Target, a YdhG-like domain-containing protein: MADSRTNAENTAATDAEAQTFTEEERAAMRERAKEQRRSRRASKADGERDVLEKIAEMDEPDRSMAERIHAIIKESAPDLTPRTWYGMPAYAKNGSVVCFFQSAGKFKTRYATLGFNDSANLDDGTMWPTAYALKELTPADEERIRELVKKAVS

Starting minibinder: SLEEAIKFLIWFIRHNFPDEVAHASDEELRRVVKEAYEIMLEVSDDLEVDAAYLARAIIKKLQ

Backbone model:
């Protein structure tokens, strides 16, 4: 008697896991992953260097905003460790990303984003923002960001 | 974890590219995201995946 569980499992797995990427697409994705792994091994000891390289790749106004935010975070929350996270500048405490900067140009969005994860201590009652749209940074915006970052790590 | 990465990537794509994936069901998007992420993990289980690269590949496949 054939194992009906094996047949059903194979059929369900085939249906649920039907391939959408061609062999050529899969190969290109593997090559991209190999390039990223090789790059990280070359600079694995310096997460800030990796972040600064990502910032340098950005177009304006993203690059200038990312540079200012990086400086603000270093000043306001020196315990956060810069690192790349999903290809973005990010700032982590104890291995948990607290906040990140998403460029508008790289991601082809209307605005850049300064985002905060669950580890950010931004709780304020029952509702509070966790992401901010950025088109430019005024001195007032920089002061707001400084306050947000200090609160996020408090 | 794999599940956390898939959740993040789905959220990322829906949030940043809503019009480009509006036609895709949650099940279809999850399946394509999972497949793309797993392909990248074949190279390294410690891989930090570039979200912009993956999003573009996924959106193109869904179109």

All structures and outcomes here are computed predictions, with nothing measured in a lab.

## Mutant 1: position 46

Q: Does asparagine in place of the binder's Asp46 cost any binding?

A: No, predicted binding holds. Either loop residue only grazes target Arg40, so the charge seems to matter little. The starting design remains the baseline.

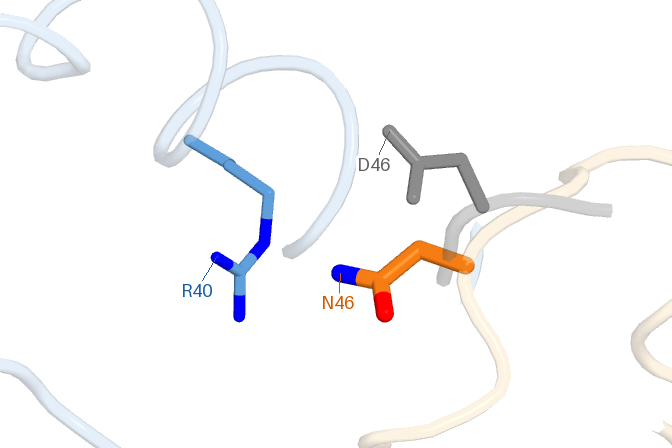
Asparagine (orange) in place of Asp46 (gray), with target Arg40 (blue). The close-ups each come from a single predicted structure, whose polar contacts are dashed; a bond that most other predictions lack is treated as absent in the text.

## Mutant 2: position 43

Q: How does glutamine in place of the binder's Val43 rank against the baseline?

A: Level in predicted binding, so valine stays. On helix 2, glutamine loses valine's packing against target Arg30 but keeps Ala33, Lys34 and the backbone hydrogen bond to Arg37.

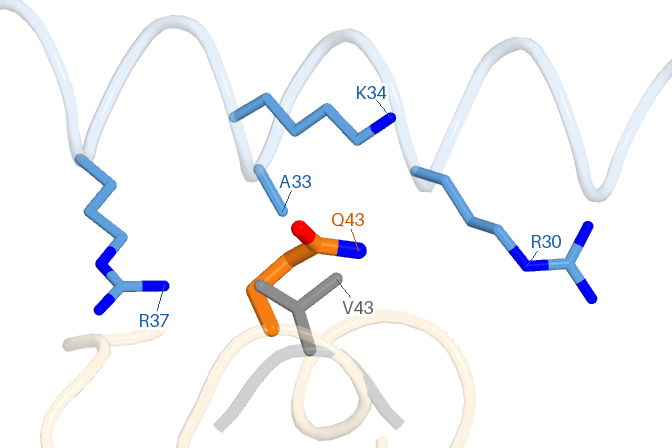
Glutamine in place of Val43, with target Arg30, Ala33, Lys34 and Arg37.

## Mutant 3: position 48

Q: Does leucine in place of the binder's Glu48 affect binding at all?

A: Yes, it weakens predicted binding and is dropped. The loop glutamate forms salt bridges with target Arg40 and Arg83 and lies against Trp85 and Tyr86. The mutant cannot be placed reliably, plausibly because leucine cannot pair with those charges.

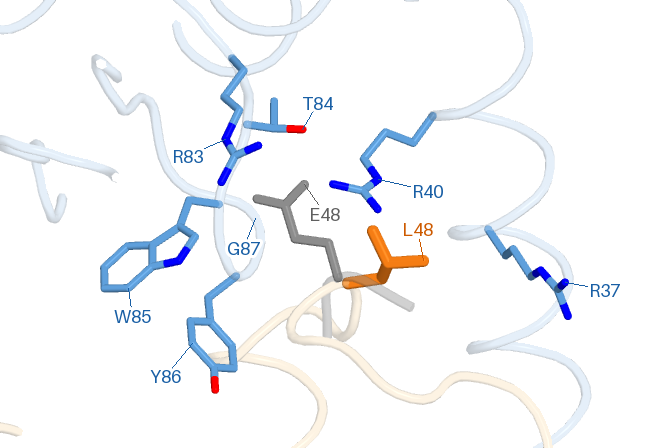
Leucine in place of Glu48, with target Arg40, Arg83, Trp85 and Tyr86.

## Mutant 4: position 42

Q: A quick check on tyrosine in place of the binder's Glu42: gain, loss or wash?

A: A predicted loss, so glutamate stays. From helix 2 it pairs with target Arg26 and Arg30. The mutant has no dependable pose, leaving both lost charge and added bulk as possible causes.

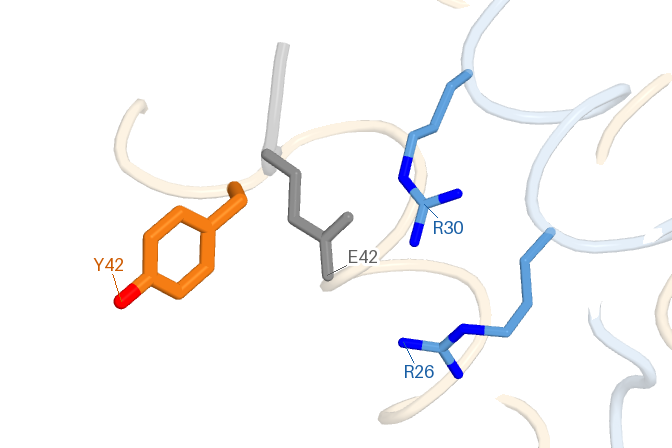
Tyrosine in place of Glu42, laid onto the baseline's pose, with target Arg26 and Arg30.

## Mutant 5: position 8

Q: Does histidine in place of the binder's Phe8 make a better or worse binder?

A: Worse, by prediction, so phenylalanine stays. Its ring reaches from helix 1 to target Trp85 and Tyr86. The mutant's placement is uncertain, but this aromatic patch probably prefers the less polar ring.

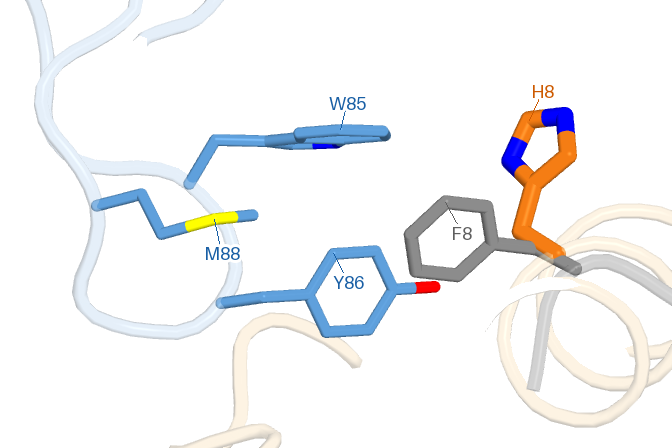
Histidine in place of Phe8, with target Trp85, Tyr86 and Met88.

## Mutant 6: position 49

Q: Does proline in place of the binder's Val49 cost any binding?

A: No, it gains predicted binding and becomes the baseline. Valine only brushes target Gln36 and Tyr86, whereas proline rests against Tyr86, perhaps settling the binder's loop. Binder Glu48 gains a backbone hydrogen bond to target Gln36, though binder Ala51 stops packing against target Tyr86.

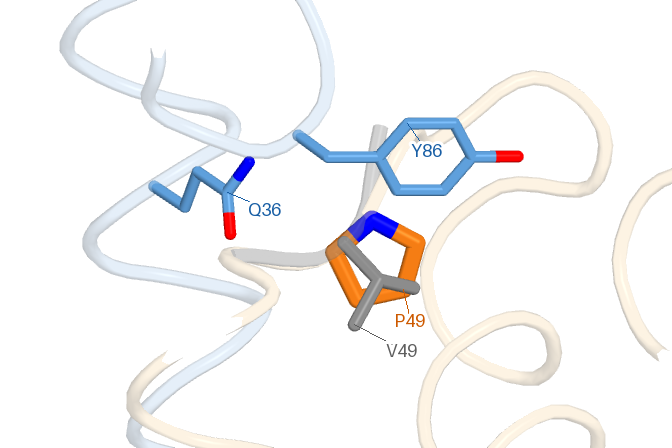
Proline in place of Val49, with target Gln36 and Tyr86.

## Mutant 7: positions 28, 35, 37 and 62

Q: How does the binder rank with leucine in place of Glu28, alanine in place of Glu35, glutamate in place of Tyr37 and valine in place of Leu62?

A: Far below the baseline in predicted binding, with no reliable pose, and all are discarded. Of the original residues, only Glu35 on helix 2 is well engaged, touching target Thr20 and Phe21 and pairing with Arg26. Its loss is a likely cause, but no substitution is isolated.

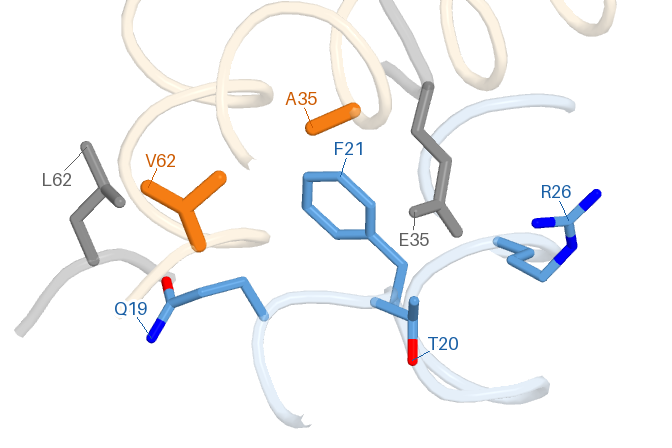
Alanine in place of Glu35 and valine in place of Leu62, laid onto the baseline's pose, with target Thr20, Phe21 and Arg26.

## Mutant 8: position 48

Q: Does histidine in place of the binder's Glu48 do anything to binding?

A: Yes, it weakens modelled binding, so glutamate stays. Histidine lies against target Trp85 and Tyr86 but loses the Arg83 salt bridge and the Gln36 hydrogen bond. As with leucine, the missing negative charge probably matters.

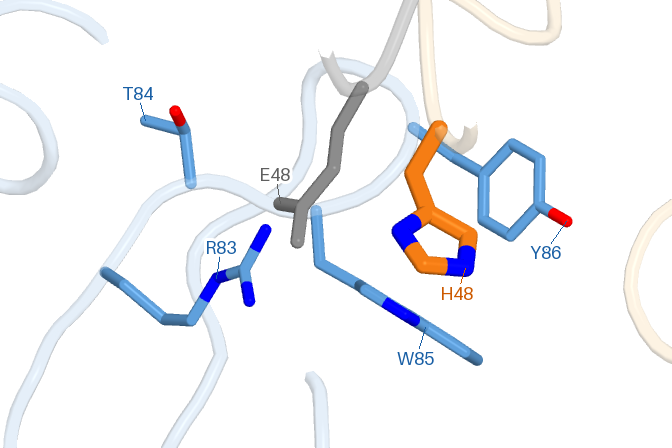
Histidine in place of Glu48, with target Arg83, Trp85 and Tyr86.

## Mutant 9: position 42

Q: Serine in place of the binder's Glu42: gain, loss or wash?

A: A predicted wash, and the baseline stands. Serine gives up the salt bridges to target Arg26 and Arg30, scarcely reaching the latter. Tyrosine's problem here therefore looks more like bulk than lost charge.

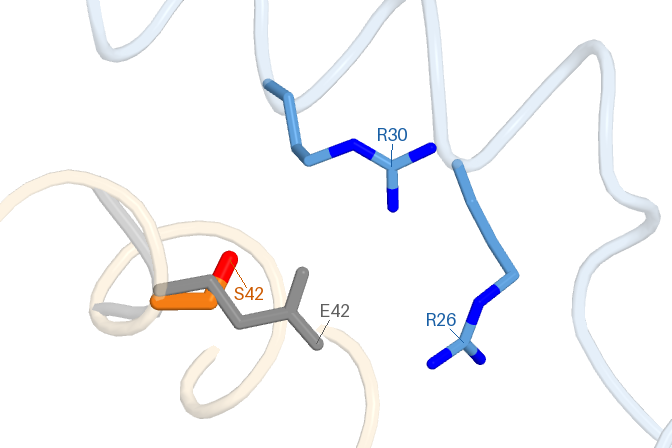
Serine in place of Glu42, with target Arg26 and Arg30.

## Mutant 10: position 31

Q: Is the binder better or worse with lysine in place of its Arg31?

A: Neither; the predictions are comparable, and arginine stays. This helix 2 arginine has no consistent target partner, and lysine, also positive, merely skims target Ala16.

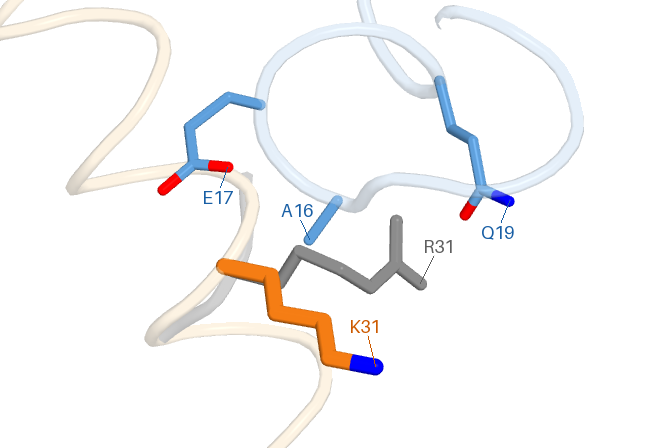
Lysine in place of Arg31, with target Ala16, Glu17 and Gln19.

## Mutant 11: position 43

Q: Does asparagine in place of the binder's Val43 cost any binding?

A: Yes, predicted binding falls, so valine stays. Asparagine keeps target Arg30 and Lys34 but loses Ala33 and Arg37, and binder Leu47 loses its packing too. Glutamine is tolerated on the earlier baseline, so the trouble may be a polar group on too short a side chain.

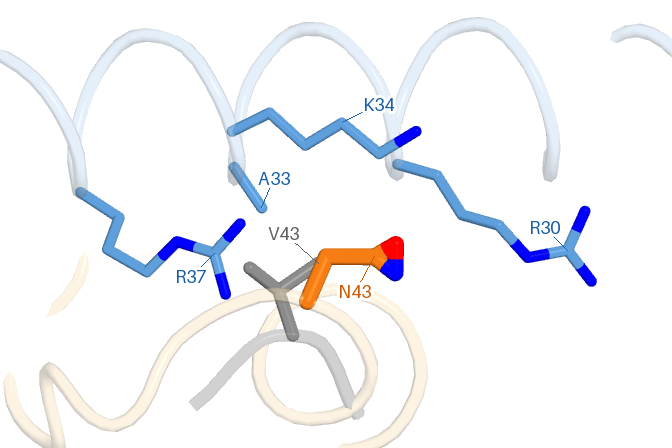
Asparagine in place of Val43, with target Arg30, Ala33, Lys34 and Arg37.

## Mutant 12: position 61

Q: Where does tryptophan in place of the binder's Lys61 rank?

A: Level with the baseline in the prediction, so lysine stays. Both helix 3 residues contact target Thr20 and Phe21 and hydrogen-bond to the Thr20 backbone. The lost salt bridge to target Glu25 appears dispensable, or offset by new packing elsewhere.

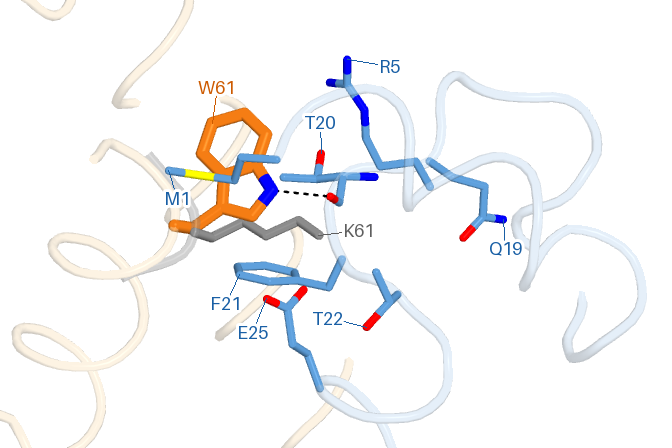
Tryptophan in place of Lys61, with target Thr20, Phe21 and Glu25.

## Mutant 13: position 49

Q: Does tyrosine in place of the binder's Pro49 change binding at all?

A: Not really; it is predicted to be neutral, and proline stays. Tyrosine meets target Ala33 instead of Tyr86, while binder Asp46 picks up target Gln36 and Arg40. The loop seems to have more than one workable arrangement.

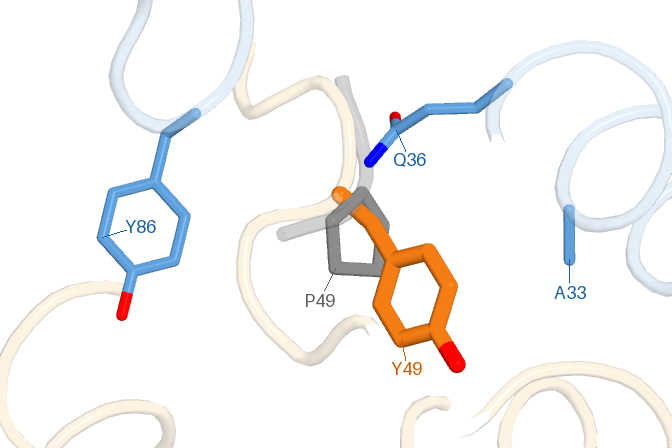
Tyrosine in place of Pro49, with target Ala33, Gln36 and Tyr86.

## Mutant 14: positions 12, 48, 49 and 53

Q: The binder takes leucine in place of Phe12, glutamine in place of Glu48, phenylalanine in place of Pro49 and leucine in place of Tyr53: gain, loss or wash?

A: A predicted loss, and none is kept. Binder Leu12 holds target Phe107 but loses Met88 and Gln102. The other new residues make only glancing contact, giving up the salt bridge to target Arg83 and packing against Tyr86, Met29 and Arg32. Losing binder Glu48 fits earlier results, but cannot be singled out.

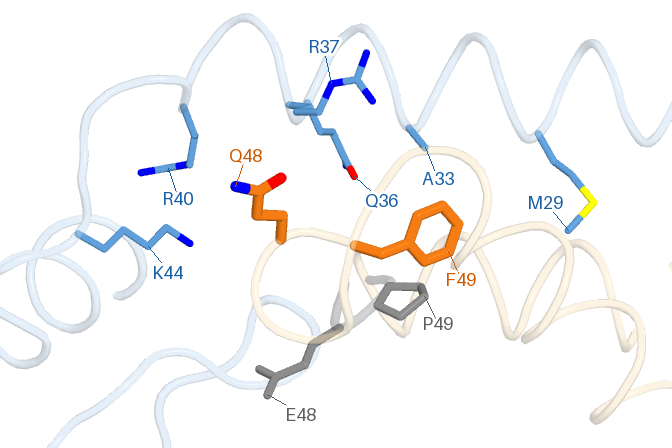
Glutamine in place of Glu48 and phenylalanine in place of Pro49, with the old binder laid onto the new pose beside target Gln36, Arg37 and Arg40.

## Mutant 15: positions 12, 17, 44 and 53

Q: Is the binder better or worse with valine in place of its Phe12, tyrosine in place of Phe17, threonine in place of Ser44 and tryptophan in place of Tyr53?

A: Far better, by prediction, and this becomes the baseline. The binder's loop residue Tyr17 hydrogen-bonds to the backbone of target Phe107, which phenylalanine's side chain cannot do. Binder Val12 keeps only target Phe107, perhaps making room on helix 1, as binder Phe8 now reaches target Met88 and Phe100 and binder His15 hydrogen-bonds to target Thr113. Binder Trp53 retains target Met29 and Arg32, while binder Thr44 makes little contact. No single substitution can take the credit.

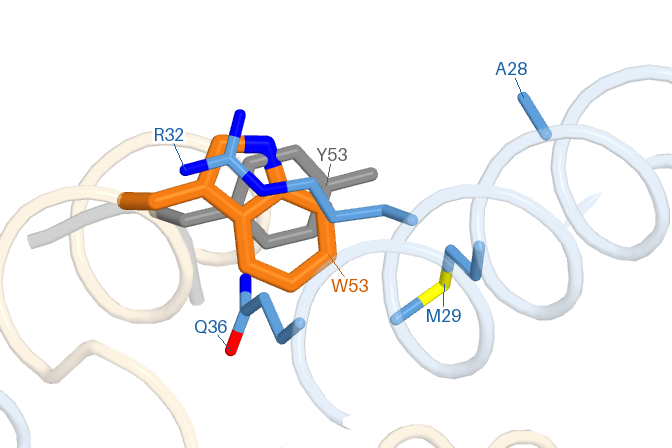
Tryptophan in place of Tyr53, with target Met29 and Arg32.

## Mutant 16: position 9

Q: Does isoleucine in place of the binder's Leu9 cost any binding?

A: No, predicted binding improves, making this the baseline. On helix 1, leucine has no lasting target contact, but isoleucine meets target Tyr86, possibly because its branching fits the ring better. Binder Tyr17 also gains target Thr109.

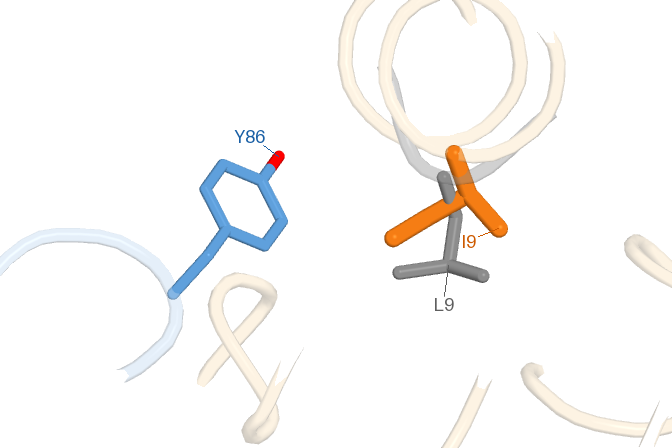
Isoleucine in place of Leu9, with target Tyr86.

## Mutant 17: position 39

Q: How does valine in place of the binder's Ile39 rank against the baseline?

A: Level in computed binding, so isoleucine stays. On helix 2, the shorter valine keeps target Arg26 and Met29 and trades Phe21 for Arg30, apparently an even exchange.

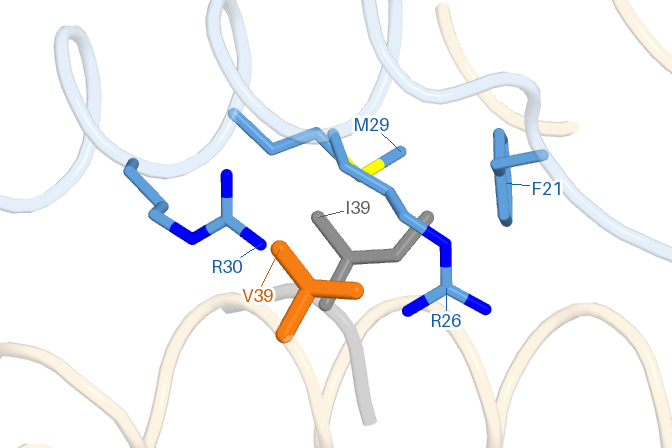
Valine in place of Ile39, with target Phe21, Arg26, Met29 and Arg30.

## What this target wants

The best design is mutant 16, predicted to bind far better than the start. It carries Ile9, Val12, Tyr17, Thr44, Pro49 and Trp53.

Final sequence: SLEEAIKFIIWVIRHNYPDEVAHASDEELRRVVKEAYEIMLEVTDDLEPDAAWLARAIIKKLQ

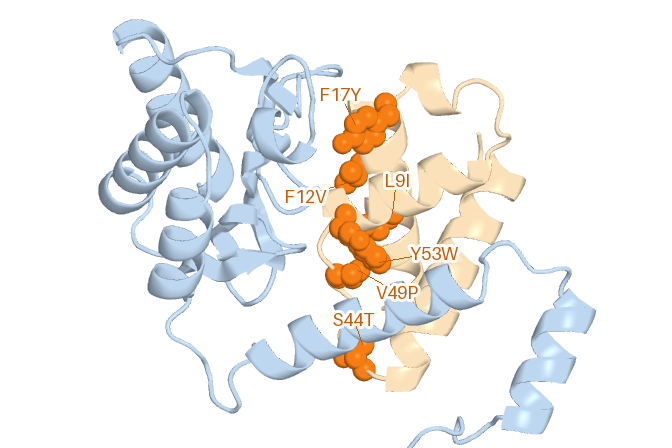
The final complex, with the target pale blue, the binder pale orange and side chains that differ from the start as orange spheres.

The predictions favor nonpolar binder side chains around target Trp85 and Tyr86, supplied by binder Phe8, Ile9 and Pro49, although tyrosine does as well at 49. They also favor glutamate at binder position 48, facing target Arg83. Binder Val12, Tyr17, Thr44 and Trp53 are supported as a set, spanning target Phe107, Arg37, Met29 and Arg32.

On the binder's helix 2, the predictions accept isoleucine or valine at 39, glutamate or serine at 42, and valine or glutamine at 43. Glu35 is probably worth keeping, though it is never changed alone. The binder substitutions they disfavor are histidine at 8, tyrosine at 42, asparagine at 43, and leucine or histidine at 48.